# Design review: a minibinder for Serratia capsular synthesis regulator component B

The target was capsular synthesis regulator component B from Serratia.

Target sequence, possibly a single domain of the protein: MMTVLLPPHLAEKLTPNERMVLQALLNGQDLTTIAQRRNRNIRTVSNHKQRAMEKLGLNNNAMLYALAALLSPPLPQASPQQMQSLSPREHRVLAGLLQGKTVGAIAREQHKSIKTISLQKQRLMEKLRLCSAVDLFRSTPGQAQTLLANWGKVFKTSAG

Starting minibinder, 63 residues: MSFIDLLMSFLHYAQDKLKNGEKLSEEEKFQLRRAFKVLEQYYKQNGMKPGEAFDYLKKIIDQ

Structure prediction before any mutation:
């Protein structure tokens, strides 16, 4: 199991709480788990996350996860058999996630509920034997690289 | 700070270490190589050429 360490020159830009929260996120933990482990209100953890992301120029979770994957050794790519096991809907959800779309955005595009897309995401992750969004990008490092390289274009429109 | 500024910080940190006579760790080299790949794609997509710091560090890392 690999552990992503926040590089020192980035860590120095953050407060101690921001570093701890961001470090956990880079290793694939979600806010609920972080709040429980730190015995903190989830709103407090979310605030630390947002301040850390702003200081590092990360404006959405997919970019955070792609950065984490970029800093980590890659995972093996899904086998052809694993990919063939995905339903057509699961393939569409996977494509959206790899483009950096949120579950909400995918749900709107497919005219489905957020609950339905979340279930399809859970199923595809189980079929691919992936435990987190970070691991999804770690198994597709070219997509993580491309998402991050396109980051400046995406962030030009973030104010609108 | 923009994401490109974030990636450039890896290069500046590495340059500062080398200027001070320090060696880069294997983890620092790994992270720098990954930053290079993103920056290369970014430069290509925007019709830009890499700077001298990028070229210098890439030669050192690729050895």
């Amino acid at each position: 199991m690999m552990t992503v360490l926040l590089p020192p020159h980035l860590a120095e830009k953050l407060t101690p709480n921001e570093r701890m929260v961001l470090q956990a996120l880079l290793n694939g933990q979600d806010l609920t788990t972080i709040a429980q482990r730190r015995n903190r209100n989830i709103r407090t953890v979310s605030n630390h996350k947002q301040r850390a992301m702003e200081k590092l120029g990360l404006n959405n979770n997919a970019m955070l996860y792609a950065l984490a994957a970029l800093l980590s050794p890659p995972l093996p790519q899904a086998s052809p058999q694993q990919m063939q096991s995905l339903s057509p809907r699961e393939h569409r959800v996977l494509a959206g996630l790899l483009q950096g779309k949120t579950v909400g955005a995918i749900a709107r595009e497919q005219h489905k509920s957020i609950k339905t897309i979340s279930l399809q995401k859970q199923r595809l992750m189980e079929k691919l034997r992936l435990c987190s969004a970070v691991d999804l990008f770690r198994s597709t490092p070219g997509q993580a690289q491309t998402l991050l390289a396109n980051w400046g274009k995406v962030f030009k429109t973030s104010a609108g | 700070m923009s994401f490109i500024d974030l990636l450039m910080s890896f290069l500046h940190y590495a340059q500062d270490k080398l200027k001070n006579g320090e060696k880069l760790s294997e983890e620092e080299k790994f992270q720098l190589r990954r930053a290079f790949k993103v920056l290369e794609q970014y430069y290509k997509q925007n019709g830009m050429k890499p700077g001298e710091a990028f070229d210098y560090l890439k030669k050192i890392i690729d050895q």

Every structure and binding outcome described here comes from computational prediction, and none was measured.

## Trial 1: M1→F/Y42→V

With M1→F/Y42→V, predicted binding was reduced relative to the starting design, which remained the template, meaning the best design so far. Binder M1, in a loop, had rested against target K13 and L56, while Y42 on helix 2 only grazed target A149. The variant could not be placed reliably on the target. A rigid ring may have fitted less well than flexible methionine, but the smaller side chain at position 42 could also have been responsible.

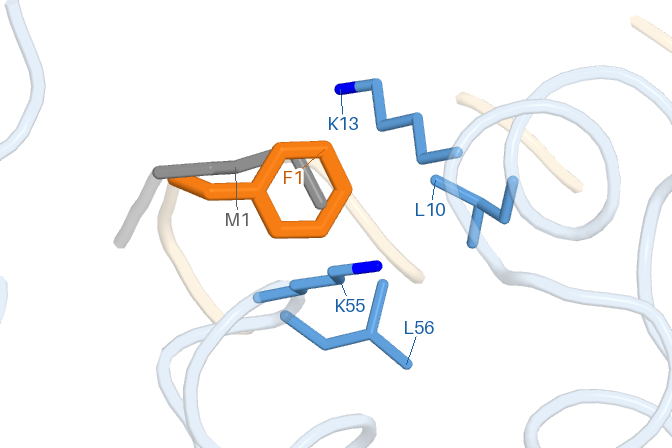
M1→F is shown with the old side chain in gray, the new one in orange, and target L10, K13, K55 and L56 in blue. The close-ups each come from a single predicted structure, whose polar contacts are dashed; a bond that most other predictions lack is treated as absent in the text.

## Trial 2: F3→M/Y42→R

The pair F3→M/Y42→R underperformed in silico. F3, on binder helix 1, had occupied a hydrophobic patch formed by target L58, L67, L148 and W151. Methionine kept that position nonpolar but changed its shape, and arginine introduced a charge at the fringe near target A149. No dependable binding arrangement emerged to show which change mattered.

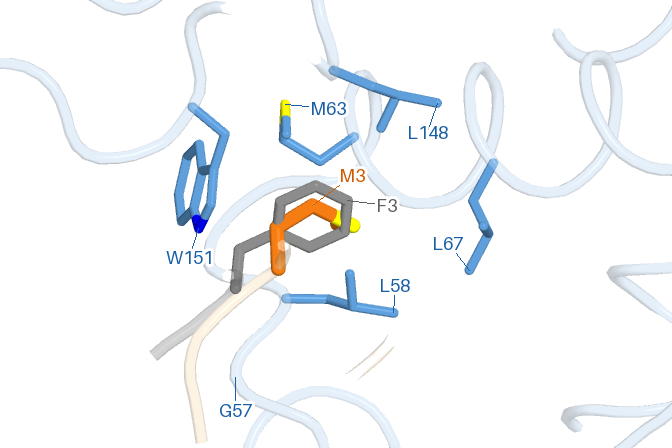
F3→M is shown among target L58, M63, L67, L148 and W151.

## Trial 3: F30→V/V38→E

F30→V/V38→E gave a large predicted loss. On binder helix 2, F30 had leaned on target S72, and V38 had nestled among target L70, Q145, L148 and A149. The variant's position was uncertain. Burying a carboxylate in such largely nonpolar surroundings is usually costly, which made glutamate a plausible cause, although the ring at position 30 was removed too.

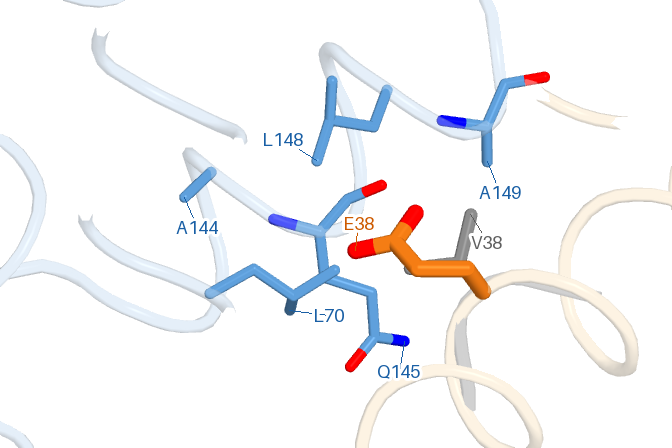
V38→E is laid onto the template's pose beside target L70, Q145, L148 and A149.

## Trial 4: S9→A/Y13→S

S9→A/Y13→S was predicted to be damaging. Both positions on binder helix 1 had engaged target H9, S9 through a hydrogen bond and Y13 through packing. The edits removed the hydroxyl of one and the ring of the other, and no reliable complex was obtained. Weaker support around that histidine could explain the result.

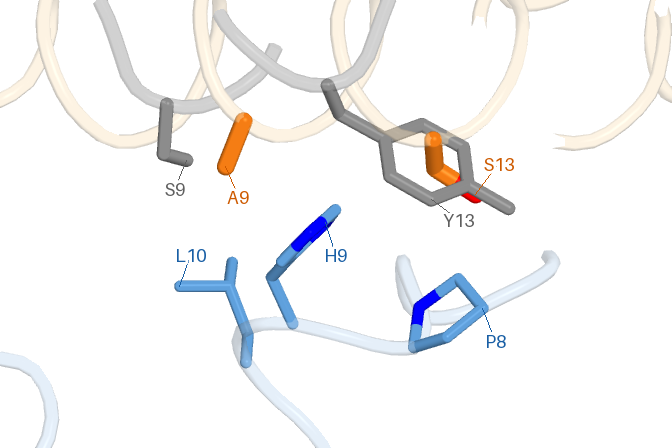
S9→A/Y13→S is shown with target P8, H9 and L10.

## Trial 5: F30→V/N46→D

After F30→V/N46→D, predicted binding was reduced. Binder F30 had contacted target S72, and N46, further along helix 2, had just brushed target K153. Aspartate might in principle pair with that lysine, but the model was too uncertain to show it. The loss was milder than in trial 3, which shared F30→V, suggesting that V38→E was the more harmful partner edit.

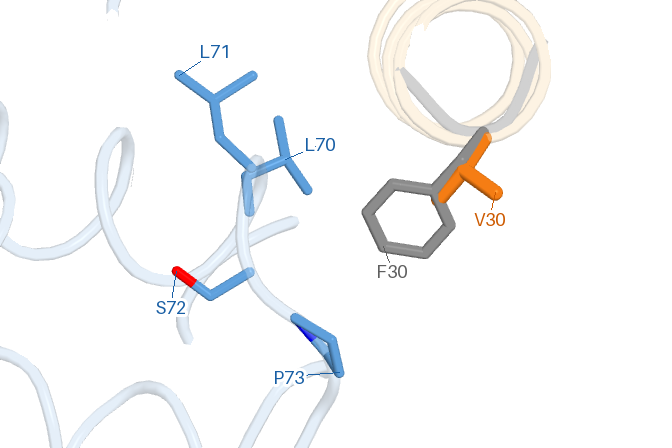
F30→V is overlaid on the template's pose near target L70, L71, S72 and P73.

## Trial 6: L6→K/Y13→T

The edits L6→K/Y13→T were predicted to be severely damaging. L6 on binder helix 1 had sat against target L10 and L67, and binder Y13 against target H9. The variant found no convincing placement. A lysine charge between leucines would probably be poorly accommodated, though its effect was not separated from that of threonine, a relatively poor helix former.

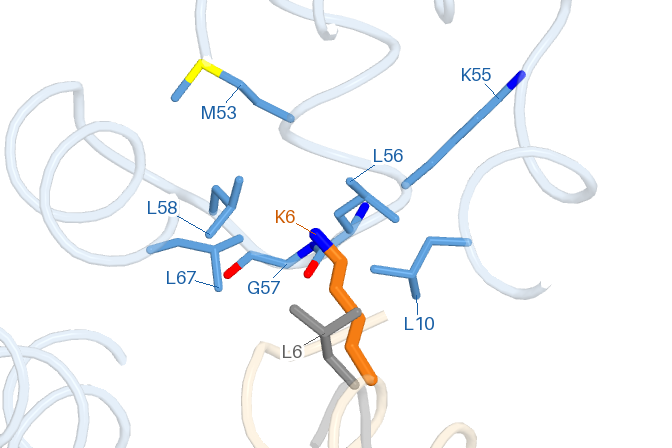
L6→K is laid onto the template's pose among target L10, L56, L58 and L67.

## Trial 7: F10→W/Q41→I

Combining F10→W/Q41→I produced a predicted loss. Binder F10, on helix 1, had covered target P7, H9 and L10. Binder Q41, on helix 2, had hydrogen-bonded to target Q145 and T146 and also contacted A149. Tryptophan may have been too bulky, and an isoleucine side chain cannot form those bonds, but without a trustworthy structure both explanations stayed open.

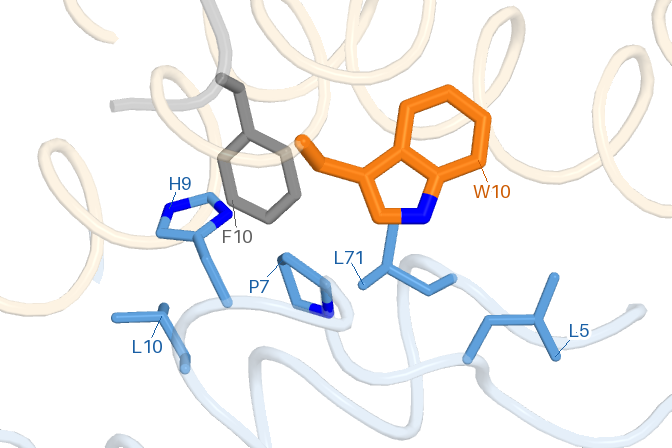
F10→W is shown with target L5, P7, H9, L10 and L71.

## Trial 8: F3→I/S25→T

With F3→I/S25→T, predicted binding improved, and both edits entered the template. Binder I3 kept phenylalanine's contacts with target L67, L148 and W151 but no longer reached L58. Further along helix 1, Y13 gained packing against target P7 and P8. Binder position 25, in a loop, had no consistent target contact before or after. The more compact isoleucine may have let the helix settle better, although an indirect contribution from threonine could not be excluded.

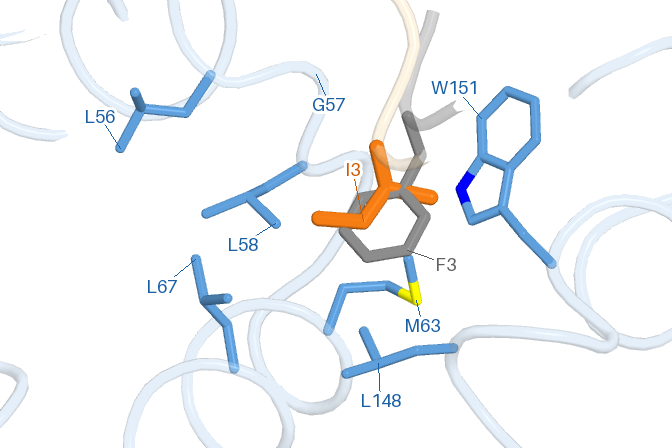
F3→I is shown among target L58, M63, L67, L148 and W151.

## Trial 9: I3→F/A53→S

I3→F/A53→S underperformed the template by a wide margin in silico. Phenylalanine returned to the position facing target L67, L148 and W151, and the complex became uncertain. This agreed with a preference for isoleucine, but the starting design had accommodated phenylalanine. Binder A53, on helix 3, had no regular target contact, so serine may have added to the loss by disturbing the binder's own fold.

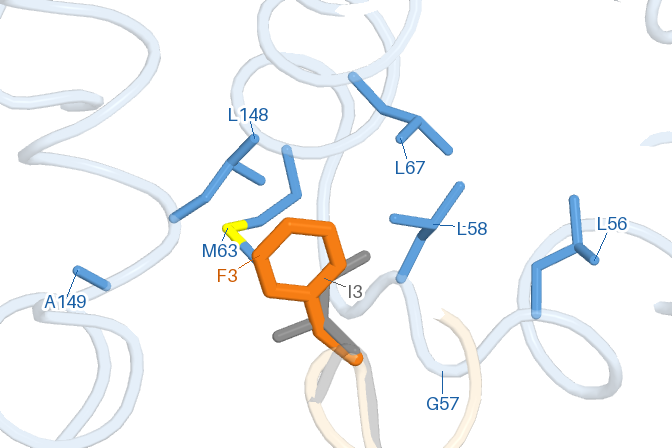
I3→F is overlaid on the template's pose near target L58, M63, L67 and L148.

## Trial 10: I3→Q/Q31→W

The pair I3→Q/Q31→W sharply reduced predicted binding. Glutamine put a polar amide where binder I3 had met the hydrophobic target residues L67, L148 and W151. On helix 2, a large indole replaced Q31, which had fitted against target L5 and L71. Either a polarity mismatch or crowding was plausible, and the variant gave no reliable geometry to distinguish them.

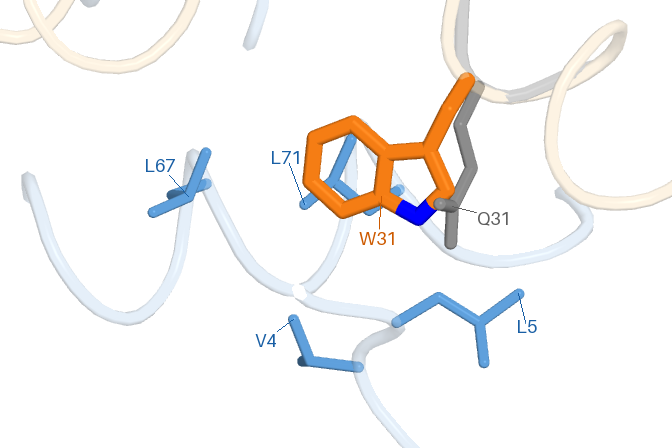
Q31→W is laid onto the template's pose beside target V4, L5, L67 and L71.

## Trial 11: Y13→A/E27→Q

Y13→A/E27→Q gave a predicted gain and became the template. On binder helix 2, E27 had scarcely reached target T3, whereas Q27 hydrogen-bonded to its backbone and lay against target M2 and L5. A neutral amide can donate as well as accept hydrogen bonds, and probably suited this stretch better than a carboxylate.

Binder A13 retained the contact with target P7 and gave up P8. Along the same helix, L6 gained packing with target L58 and L67, and S9 with target L10, while I3 lost target L67. Removing the tyrosine ring may have allowed helix 1 to reseat, but either edit could have supplied the benefit.

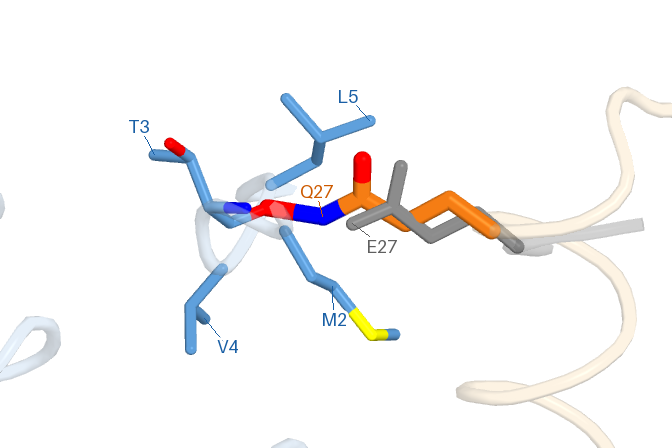
E27→Q is shown with target M2, T3, V4 and L5.

## Trial 12: F30→Y/R34→L

F30→Y/R34→L was predicted to be highly damaging. Binder F30 had lain against target L71 and S72. One helical turn away, R34 had hydrogen-bonded to the backbone of target L70 and S72 while packing against L70. The variant could not be docked with confidence. Leucine has no side-chain hydrogen-bond donor, so a lost polar anchor was a likely cause, with tyrosine's added hydroxyl another possibility.

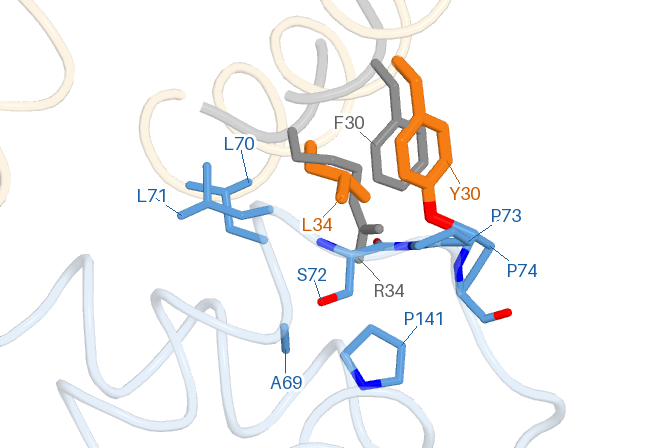
F30→Y/R34→L is shown near target L70, L71, S72 and P73.

## Trial 13: F30→Y/N46→R

The edits F30→Y/N46→R led to a predicted loss. Binder Y30 kept its contact with target S72 and added a hydrogen bond to that residue's backbone, but lacked phenylalanine's packing with target L71. Binder R46 reached target K153, where asparagine had made no lasting contact. Lost nonpolar packing or the proximity of like charges may have outweighed the new bond. The steeper fall in trial 12, which shared F30→Y, pointed to the importance of R34.

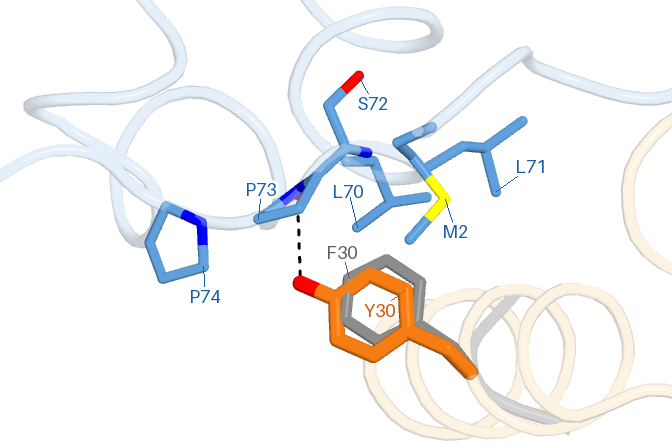
F30→Y is shown with target M2, L71, S72 and P73.

## Trial 14: Q41→I/P50→F

With Q41→I/P50→F, predicted binding was essentially unchanged, and the template was kept. Binder I41 still met target A149 but gave up glutamine's hydrogen bonds to target Q145 and T146. Loop position 50 did not engage the target consistently in either form, and binder F30 picked up target P73. The hydrogen bonds from Q41 therefore seemed dispensable, which shifted suspicion in trial 7 toward F10→W, albeit on a different template.

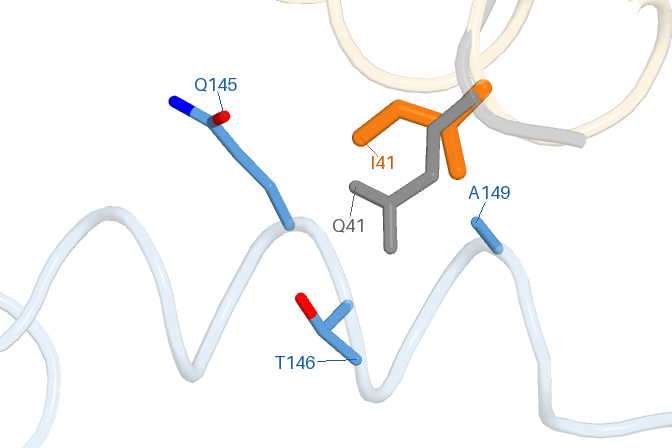
Q41→I is shown beside target Q145, T146 and A149.

## Trial 15: Q31→L/V38→L

Q31→L/V38→L brought a large predicted loss. Binder Q31 had hydrogen-bonded to the backbone of target L5 and contacted L5 and L71, while binder V38 sat among target L70, Q145, L148 and A149. No well-defined complex resulted. Leucine could not supply the hydrogen bond at position 31 and may have overfilled the site at 38, so added hydrophobic bulk did not appear to substitute for fit.

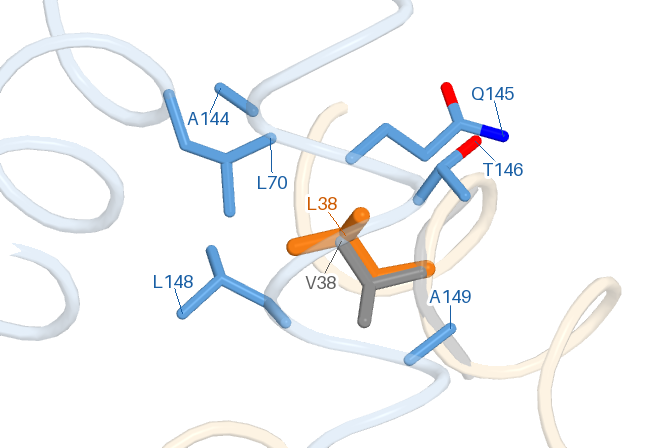
V38→L is overlaid on the template's pose among target L70, Q145, L148 and A149.

## Trial 16: Q31→H/R34→N

The combination Q31→H/R34→N underperformed in silico. Binder H31 hydrogen-bonded to the backbone of target L71 in place of L5. The shorter N34 kept the bond to target L70 but not the one to S72. Binder Y42 gained target G152, yet binder A13, Q27 and F30 lost their packing with target P7, L5 and L71, respectively. The reach of the original side chains may have mattered as much as their polarity.

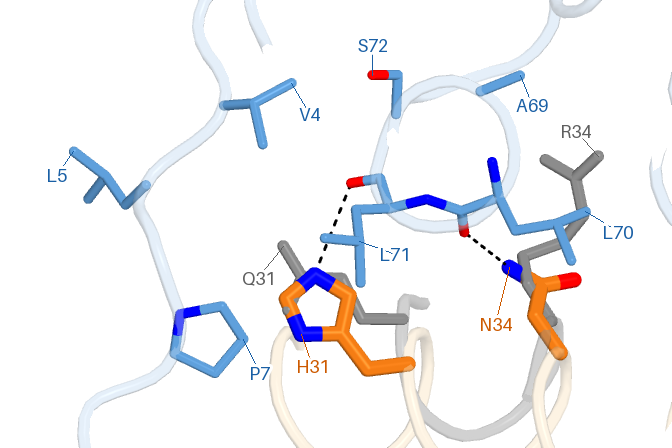
Q31→H/R34→N is shown with target L5, P7, L70, L71 and S72.

## Trial 17: S2→N/Q41→I

S2→N/Q41→I was predicted to be advantageous, and both edits were carried forward. In the binder's opening loop, N2 reached target T157, whereas serine had no persistent partner. I41 traded glutamine's hydrogen bonds for packing against target Q145 and kept A149. Binder Y42 gained target G152, and binder F10 lost target L71. Because Q41→I had been neutral alongside P50→F on the same template, S2→N was the likelier source of the gain, though it was never tested alone.

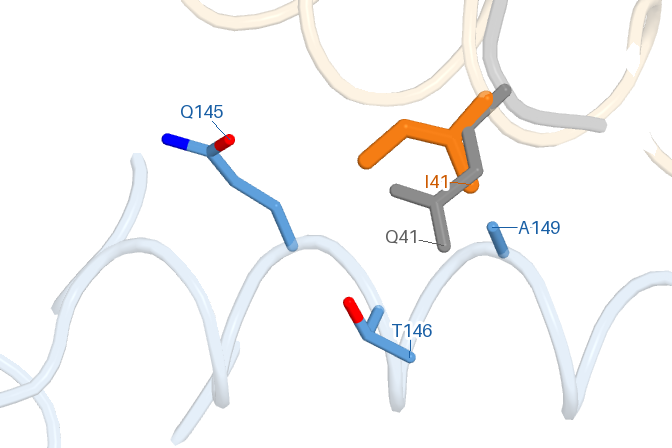
Q41→I is shown with target Q145, T146 and A149.

## Trial 18: A13→Y/E52→K

After A13→Y/E52→K, predicted binding was greatly reduced, and neither edit was kept. Binder Y13 again touched target P8 as well as P7, and binder E28 gained target L5. However, binder L6 lost target L58 and binder S9 lost target L10, undoing contacts acquired in trial 11. This supported the idea that a bulky residue at 13 hindered the seating of helix 1. Position 52 on helix 3 had no stable target contact, but its charge reversal could have acted indirectly.

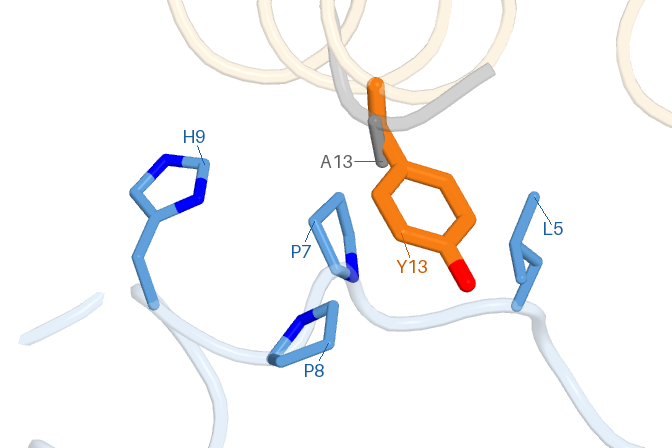
A13→Y is shown near target L5, P7, P8 and H9.

## The final design

The best design came from trial 17 and carried S2→N/F3→I/Y13→A/S25→T/E27→Q/Q41→I. It far outperformed the starting design in silico, and its interface was predicted with confidence.

Final sequence: MNIIDLLMSFLHAAQDKLKNGEKLTEQEKFQLRRAFKVLEIYYKQNGMKPGEAFDYLKKIIDQ

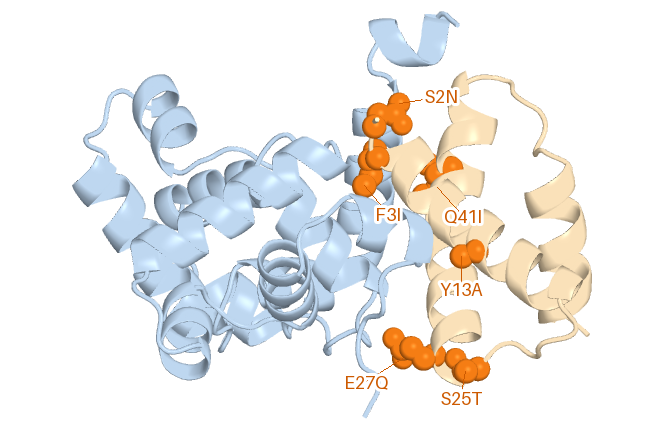
The whole final complex is shown with the target in pale blue, the binder in pale orange, and side chains that differ from the start as orange spheres.

## What this target wants from a binder

The predictions favored an interface carried by binder helices 1 and 2, although paired edits left each positional preference an inference. On helix 1, they favored aliphatic side chains at positions 3 and 6: I3 finished against target M63, L148 and W151, and L6 against target L10, L56, L58 and L67. Binder F10 and a small A13 lay over target P7, while N2 in the preceding loop reached target T157.

On helix 2, the models favored polar side chains long enough to bond to the target backbone, with binder Q27, Q31 and R34 reaching target T3, L5 and L70, respectively. Nonpolar packing came from binder F30 beside target L71 to P73 and a compact V38 against target L70, L148 and A149. Position 41 accepted glutamine or isoleucine, and the unedited Q45 hydrogen-bonded to target N150.

The predictions argued against charges at binder positions 6 and 38, glutamine or a return to phenylalanine at 3, and extra bulk at 10, 13 or 38. Every variant that replaced F30, Q31 or R34 also showed a predicted loss. Overall, they favored close-fitting hydrophobic side chains with the hydrogen bonds to the target backbone preserved.